Tuning an antibody against a CopG family protein

The target is a ribbon-helix-helix protein of the CopG family from Sporolituus thermophilus, or possibly one domain of it. The site is a helical surface mixing aromatic, aliphatic and charged side chains.

Target sequence: MEEKVSFRVTAEQKNRLMRLADLTNKSLSDYARDAALSFSTNCDSDFAKIEKITNDILADIIYIKKFQYVVTRLALFIVNEYTKDSKKTMEYFHEILADANEKFDEKGE

The binder is an antibody Fv, with its heavy chain (HC) and light chain (LC) each numbered sequentially.

Starting binder: VH: EVQLVESGGGLVQPGGSLRLSCAASGFKIKNYDTTWVRQAPGKGLEWVSVINIFGVTDYADSVKGRFTISRHNSKNTLFLQMNSLRAEDTAVYYCARDYLFGDMDVWGQGTTVTVSS VL: DIQMTQSPSSLSASVGDRVTITCRASQSIFKFLNWYQQKPGKAPKLLIFAADNLETGAPSRFSGSGSGTDFTLTISSLQPEDFATYYCQQSNLLGESTFGQGTKLEIK

Co-folded model of the target and the binder:
């Protein structure tokens, strides 16, 4: 015992569905039913992929920030060894950092 | 006039939660590493957590997963959210400003947290 | 994790004495070592940063030395106000930190 589902489409949409059905060796009805029933499953899979990509990007950003911090500390150490004026070196760095942060921090409100 | 002032300490039961605040004045907190350090009664100093100038956080193993450091740049305030508190978390908690070599040149007065049933 | 070991744990000395406190790291920390003074009921106070740099306002009788794993804090002529507990502290290149256990300096 089978039930029927119907919906209206434009002539262009019908032709597209028929081409897609033909490409997959399915009747129009079989193609439309299979596509509609798999939609929720495909959306869930896409969300899982997006979540994984987002988490991977976040991990890379954290790694880049850690590496940048290490380079910053090494650069400050080198400048300190050259100048032998640690307080001046750190004051200058903080002035530069504060200026950079202000220019980048339109969102830091 | 560089200053740090802690608040939010108190008595709490084991398993409870508490949120510490550290208000900064005379400098912008986002331009420095900022740190929580604690001292149990009669004991030495123990580093707890840091948030660095790039917003990267880290924690001592003893508090990892239970404590969360954060800052609110517009309020110029550092926070420590403490969850799942244990008796061994009983201490005076200090906030401090780091000068990027880990040298803590400015400290608050401390706020006392007591975890007791 | 890097372990910081201070020696001695406590020390008795007289006003005018030369005092030396040592701090050993379990692995090389280059010069990323700081020294603090703490008096009872007060927050710690930075004395020395990056192994051998005197903090602004700290008395000139304090000096630091060392690199790698072995570090020394020296008080050249002990004053009455120097009786306190002293801590070394390392900070790794990732911003993590470890304190030594402290050295209590008492009047002999």
């Amino acid at each position: 015992m089978e039930e029927k589902v119907s919906f209206r489409v434009t002539a262009e949409q019908k032709n597209r569905l028929m081409r897609l059905a033909d490409l997959t060796n399915k009747s129009l009805s079989d193609y439309a039913r299979d596509a509609a029933l798999s939609f929720s499953t495909n959306c869930d899979s896409d969300f899982a992929k997006i979540e994984k990509i987002t988490n991977d990007i976040l991990a890379d950003i954290i790694y880049i920030k850690k590496f940048q911090y290490v380079v910053t500390r090494l650069a400050l150490f080198i400048v300190n060894e050259y100048t032998k004026d640690s307080k001046k070196t750190m004051e200058y760095f903080h002035e530069i950092l504060a200026d950079a942060n202000e220019k980048f921090d339109e969102k830091g409100e | 006039e560089v200053q740090l002032v802690e608040s939010g300490g108190g008595l709490v039961q084991p398993g409870g939660s508490l949120r510490l605040s550290c208000a900064a004045s005379g400098f912008k907190i986002k331009n420095y590493d900022t740190t929580w350090v604690r001292q149990a009664p009669g004991k030495g100093l123990e580093w707890v957590s840091v948030i660095n100038i790039f917003g990267v956080t880290d924690y001592a193993d003893s508090v990892k997963g239970r404590f969360t450091i954060s800052r609110h740049n517009s309020k110029n305030t550092l926070f420590l959210q403490m969850n799942s508190l244990r008796a061994e978390d009983t201490a005076v908690y200090y906030c401090a400003r780091d000068y990027l070599f880990g040298d803590m040149d400015v400290w608050g007065q401390g706020t006392t947290v007591t975890v007791s049933s | 994790d890097i372990q910081m070991t201070q020696s001695p744990s406590s020390l008795s000395a007289s006003v005018g004495d030369r005092v030396t406190i040592t701090c050993r790291a379990s692995q090389s920390i280059f010069k990323f070592l700081n020294w603090y003074q703490q008096k009872p009921g007060k927050a710690p106070k930075l004395l020395i940063f990056a192994a051998d740099n005197l903090e602004t306002g700290a008395p000139s009788r304090f000096s630091g030395s060392g690199s790698g794993t072995d570090f020394t804090l020296t008080i050249s002529s002990l004053q009455p106000e120097d009786f306190a507990t002293y801590y070394c502290q390392q900070s790794n290149l990732l911003g993590e930190s470890t304190f030594g256990q402290g050295t209590k300096l008492e009047i002999k």

All structures and outcomes here come from computation, not from experiment. Each variant is compared with the parent, the best design so far. The first parent has no reliable docked position.

1. Q: What's the binding verdict on methionine in place of HC Ile53 and aspartate in place of LC Asn92? A: Indifferent: no real change is predicted. The swaps put a more flexible hydrophobe in CDR-H2 and a negative charge in CDR-L3. Neither design docks convincingly, so there are no contacts to compare, and the parent stays.

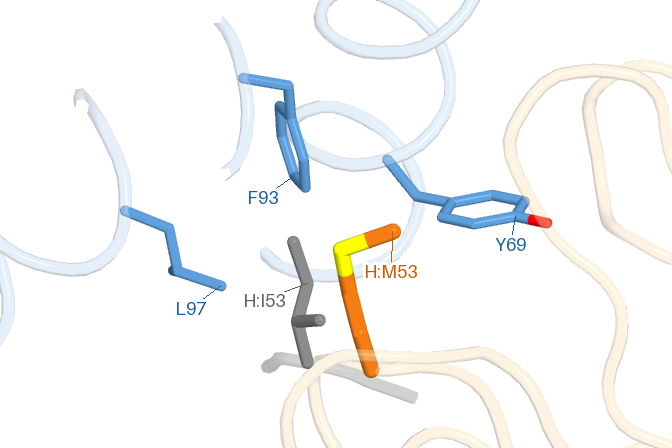
Methionine in place of HC Ile53 with target Tyr69, Phe93 and Leu97; close-ups show old side chains in gray, new ones in orange and target residues in blue. In every panel, a dashed line is a polar contact in that particular model; the text goes by what most predictions agree on, which may be fewer bonds.

2. Q: Is serine in place of HC Tyr32, with phenylalanine in place of HC Leu100, an upgrade? A: No, more of a predicted sidegrade. CDR-H1 loses an aromatic ring and CDR-H3 gains one. The pose remains uncertain, and the two effects cannot be separated. Neither swap is kept.

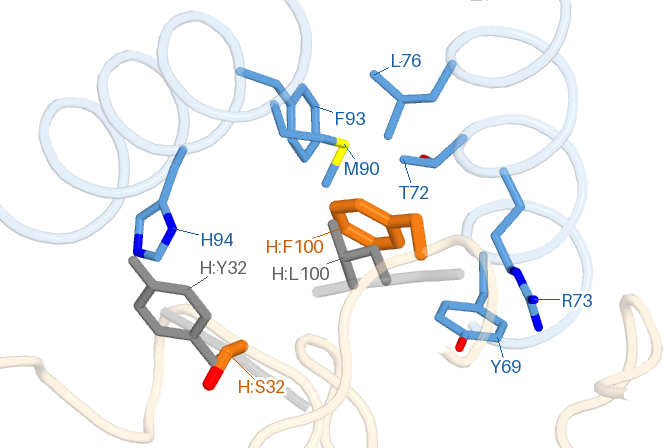
Serine in place of HC Tyr32 and phenylalanine in place of HC Leu100, with target residues including Tyr69, Arg73, Phe93 and His94.

3. Q: I'm curious: does histidine in place of LC Leu94 hold the target more firmly than the parent does? A: No, about as firmly, the model suggests. A polar ring replaces a greasy CDR-L3 side chain without settling the pose. Leucine stays.

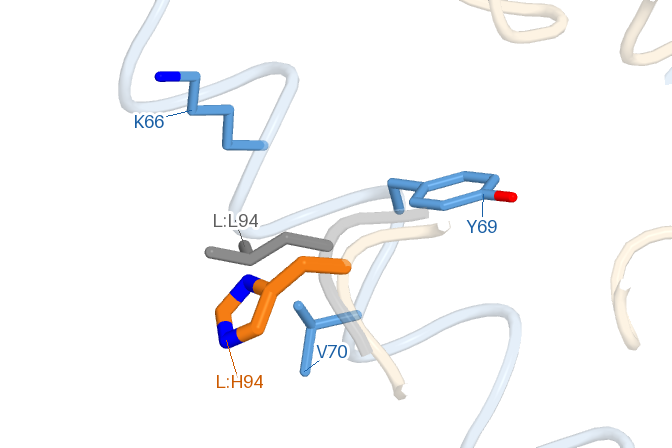
Histidine in place of LC Leu94, with target Lys66, Tyr69 and Val70.

4. Q: Does lysine in place of LC Phe30 compromise binding relative to the parent? A: Yes, predicted binding suffers, and the swap is dropped. This CDR-L1 position may dislike charge, though there are no trustworthy contacts to confirm that.

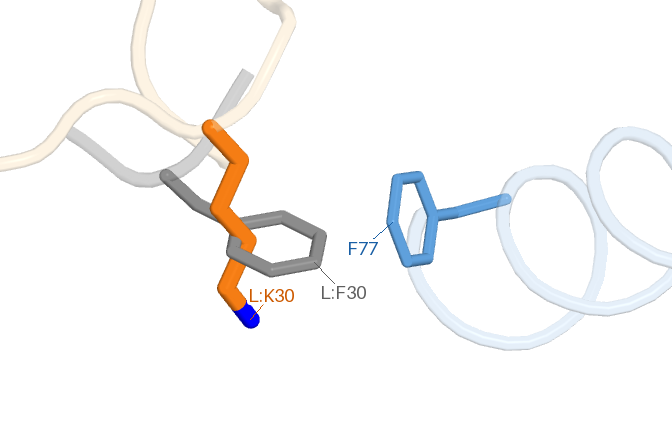
Lysine in place of LC Phe30, with target Phe77.

5. Q: What's the verdict on aspartate in place of HC Phe101? A: Unfavorable: weaker predicted binding, so phenylalanine stays. Trading a broad CDR-H3 ring for a small charged group plausibly removes surface that could be buried, but neither design has a dependable pose.

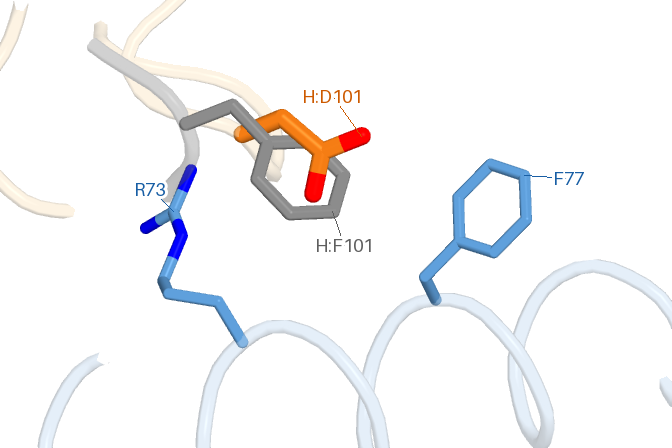
Aspartate in place of HC Phe101, with target Arg73 and Phe77 and the old binder overlaid on the new pose.

6. Q: Is leucine in place of HC Asp33 an upgrade? A: No, a predicted downgrade, and it is set aside. Leucine's side chain cannot hydrogen-bond as this CDR-H1 aspartate can. With docking still unresolved, that explanation is only a guess.

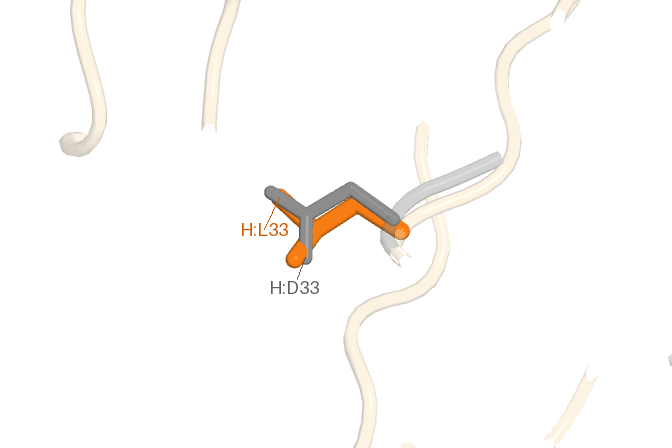
Leucine in place of HC Asp33, with the old binder overlaid on the new pose and no target residue near enough to draw.

7. Q: Do aspartate in place of HC Asn52 and tryptophan in place of LC Phe30 give a firmer hold than the parent's? A: No, the computed hold is looser. CDR-H2 gains charge and CDR-L1 gains bulk, but no clear pose emerges to show which matters. Both swaps are discarded.

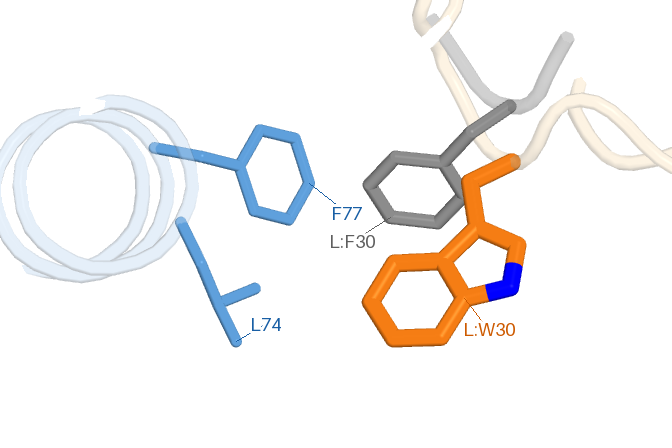
Tryptophan in place of LC Phe30, with target Leu74 and Phe77.

8. Q: Does threonine in place of HC Tyr99 compromise binding? A: No, it's a predicted improvement, and this variant becomes the parent. A credible pose appears for the first time, with the CDR-H3 threonine resting against target Met90. The smaller side chain may let the loop seat where tyrosine got in the way.

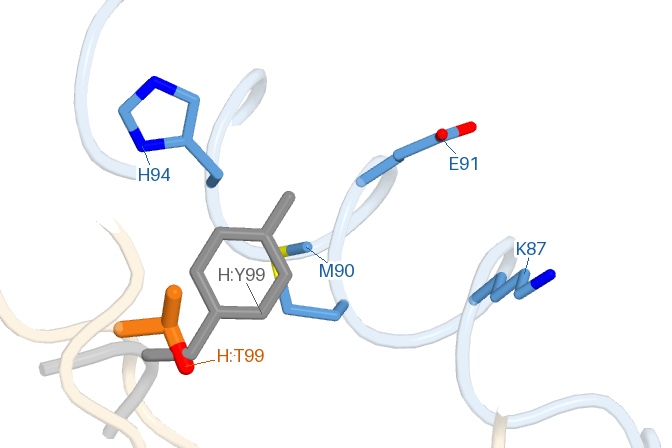
Threonine in place of HC Tyr99, with target Lys87, Met90, Glu91 and His94.

9. Q: What's the verdict on tryptophan in place of HC Asn52 and aspartate in place of HC Leu100? A: Unfavorable: much weaker predicted binding, so both are dropped. In the parent, HC Asn52 lies against target Tyr69, while HC Leu100 touches target Leu97 and hydrogen-bonds through its backbone to target Arg73. The variant no longer docks reliably. Crowding at the first position, charge on a greasy patch at the second, or both could be responsible.

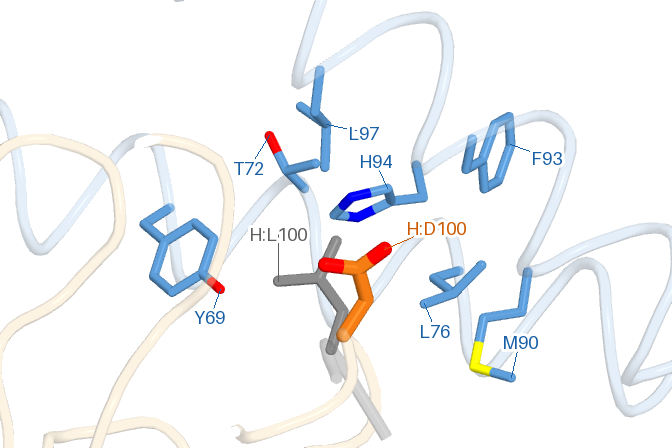
Aspartate in place of HC Leu100, with target residues including Leu76, Met90, Phe93 and Leu97.

10. Q: Is leucine in place of LC Phe30 an upgrade? A: Yes, a predicted upgrade, and it is carried forward. Phenylalanine made no consistent contact, whereas leucine nestles against target Phe77, as LC Lys31 now does too. HC Leu100 reaches target Phe93, and the backbone of HC Asn31 bonds to target His94, although LC Leu54 loses its backbone bond to target Lys87. A compact hydrophobe seems to suit this spot, consistent with the earlier setbacks involving lysine and tryptophan.

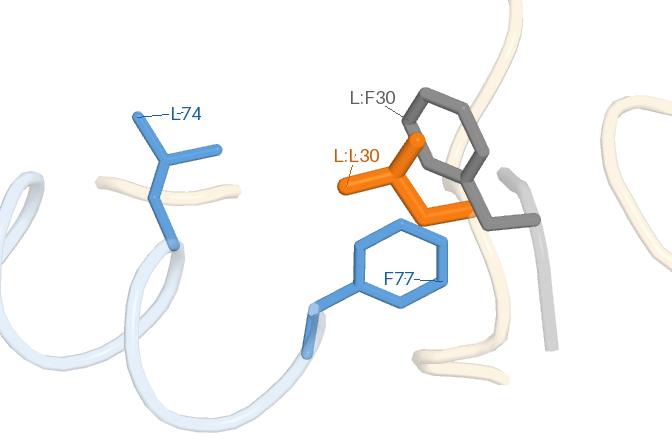
Leucine in place of LC Phe30, with target Leu74 and Phe77.

11. Q: I'd like to know whether alanine in place of HC Asn31 grips the target more firmly. A: No, far less firmly in the prediction, so asparagine stays. Alanine keeps the backbone bond to target His94 but gives up the packing against target Ala98 and the hydrogen bond to target Asn101. HC Lys30 also loses target Asn101 and Glu102, and HC Ile53 loses target Leu97. New contacts from HC Leu100 to target Leu76 and Met90 do not compensate. The asparagine appears to anchor its whole loop.

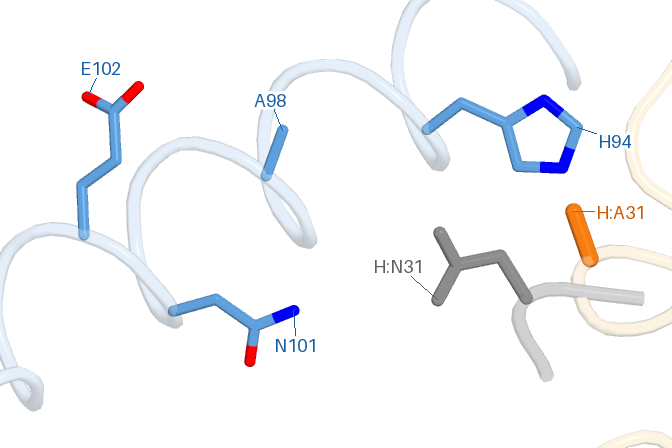
Alanine in place of HC Asn31, with target His94, Ala98, Asn101 and Glu102.

12. Q: Does phenylalanine in place of LC Leu94 compromise binding? A: No, it roughly matches the parent in the model, and the parent stays. Either side chain leans on target Val70, so the ring finds no new partner, while LC Lys31 slips off target Phe77. As with histidine, this position looks tolerant.

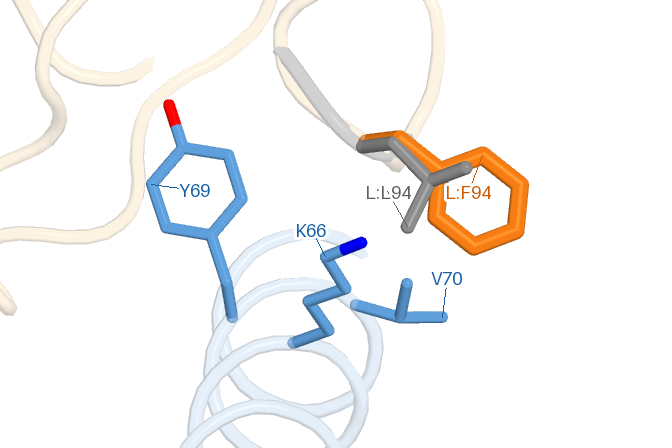
Phenylalanine in place of LC Leu94, with target Lys66, Tyr69 and Val70.

13. Q: What's the verdict on asparagine in place of HC Lys30? A: Unfavorable: weaker predicted binding, so lysine is retained. It forms salt bridges with target Glu102 and Asp105 and a backbone hydrogen bond to target Asn101, whereas asparagine only grazes target Leu97. The salt bridge from HC Lys28 to target Glu102 also goes, and hydrophobic contacts reshuffle in the other HC loops. A long, positive side chain probably tethers CDR-H1 to this acidic patch.

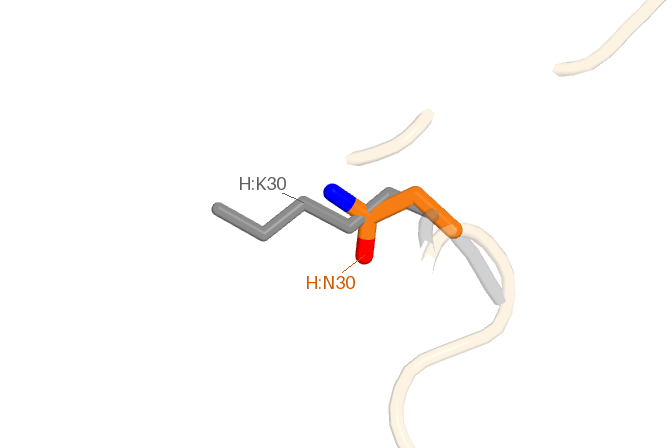
Asparagine in place of HC Lys30, with the old binder overlaid on the new pose and no target residue near enough to draw.

14. Q: Is tryptophan in place of HC Phe101, with serine in place of LC Asn53, an upgrade? A: Yes, a predicted upgrade, and both swaps join the parent. Tryptophan keeps phenylalanine's packing against target Leu76, Asn80, Ser86 and Met90 and adds a hydrogen bond to the backbone of that serine. In CDR-L2, LC Ser53 bonds to target Ser86 just as asparagine did. The indole NH, which phenylalanine lacks, is a plausible source of the gain, but neither swap is tested alone.

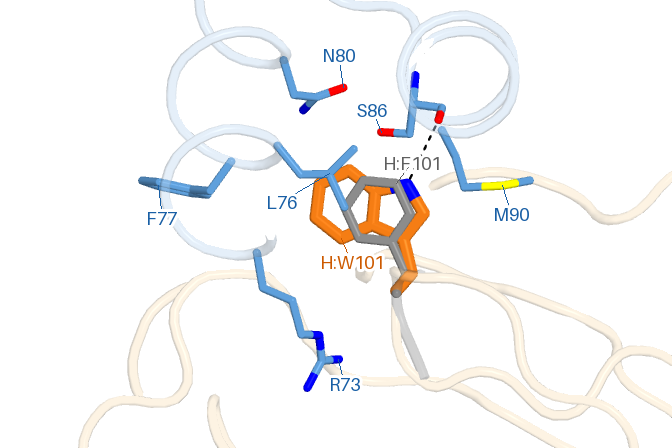
Tryptophan in place of HC Phe101, with target residues including Leu76, Asn80, Ser86 and Met90.

15. Q: Would aspartate in place of HC Phe54 and tyrosine in place of LC Ser91 hold the target more firmly? A: No, the expected hold is far weaker, and neither is kept. In CDR-H2, HC Phe54 covers target Lys65, Gln68, Tyr69 and Leu97, with a backbone bond to that lysine. In CDR-L3, LC Ser91 hydrogen-bonds to target Arg73. The variant has no dependable pose, perhaps because aspartate cannot replace the ring's packing, tyrosine crowds the arginine, or both.

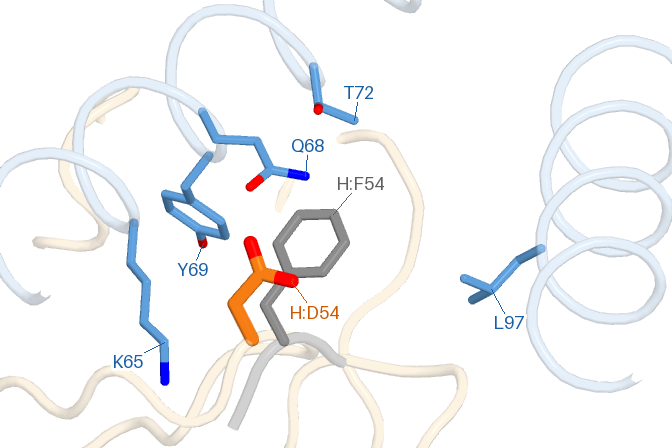
Aspartate in place of HC Phe54, with target Lys65, Gln68, Tyr69, Thr72 and Leu97.

16. Q: Does aspartate in place of LC Asn92, this time on its own, compromise binding? A: No, predicted binding is about level, and the parent stays. Both residues hydrogen-bond to target Arg73 through the backbone, which may be why the side chain matters little.

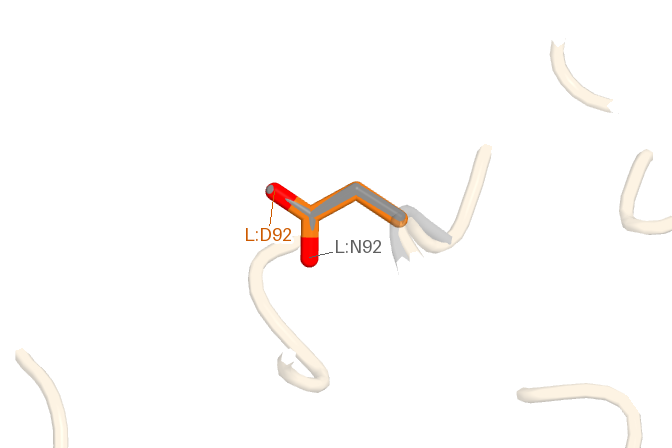
Aspartate in place of LC Asn92, with no target residue near enough to draw.

The best design overall is variant 14, carrying HC Thr99, HC Trp101, LC Leu30 and LC Ser53. It is predicted to bind far better than the start, though its modelled interface is only moderately certain.

Final binder: VH: EVQLVESGGGLVQPGGSLRLSCAASGFKIKNYDTTWVRQAPGKGLEWVSVINIFGVTDYADSVKGRFTISRHNSKNTLFLQMNSLRAEDTAVYYCARDTLWGDMDVWGQGTTVTVSS VL: DIQMTQSPSSLSASVGDRVTITCRASQSILKFLNWYQQKPGKAPKLLIFAADSLETGAPSRFSGSGSGTDFTLTISSLQPEDFATYYCQQSNLLGESTFGQGTKLEIK

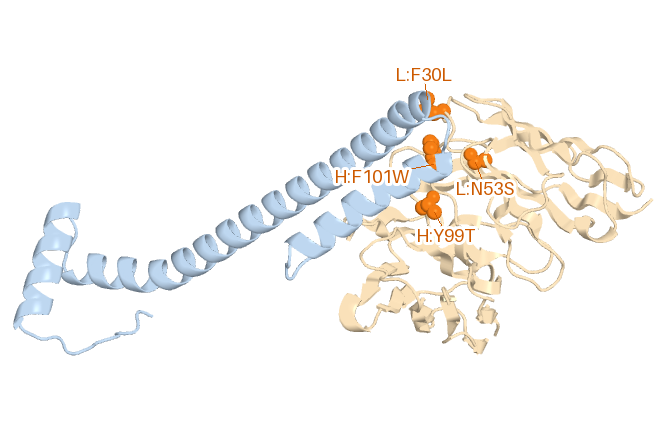
The final complex, with the target in pale blue, the binder in pale orange and side chains that differ from the start as orange spheres.

So what does this target want? The predictions favor hydrophobic packing along its helices: leucine at LC 30 against target Phe77, leucine at HC 100 against target Phe93 and Leu97, and an aromatic at HC 54 by target Tyr69. In CDR-H3 they favor a small threonine at HC 99 beside target Met90 and a large ring at HC 101, with tryptophan doing best in combination with LC Ser53.

Polar contacts complete the modelled interface. HC Lys28 and Lys30 pair with target Glu102, HC Asn31 bonds to target Asn101, HC Asp33 to target Tyr69, and LC Ser91 to target Arg73. LC 92 and 94 tolerate the swaps tried but gain nothing from them.

The predictions argue against stripping CDR-H1 of its polar side chains at HC 30, 31 and 33, and against lysine at LC 30 or aspartate at HC 101. Aspartate at HC 54 or 100 and bulky rings at HC 52 or LC 91 also look risky, though that evidence comes only from paired swaps.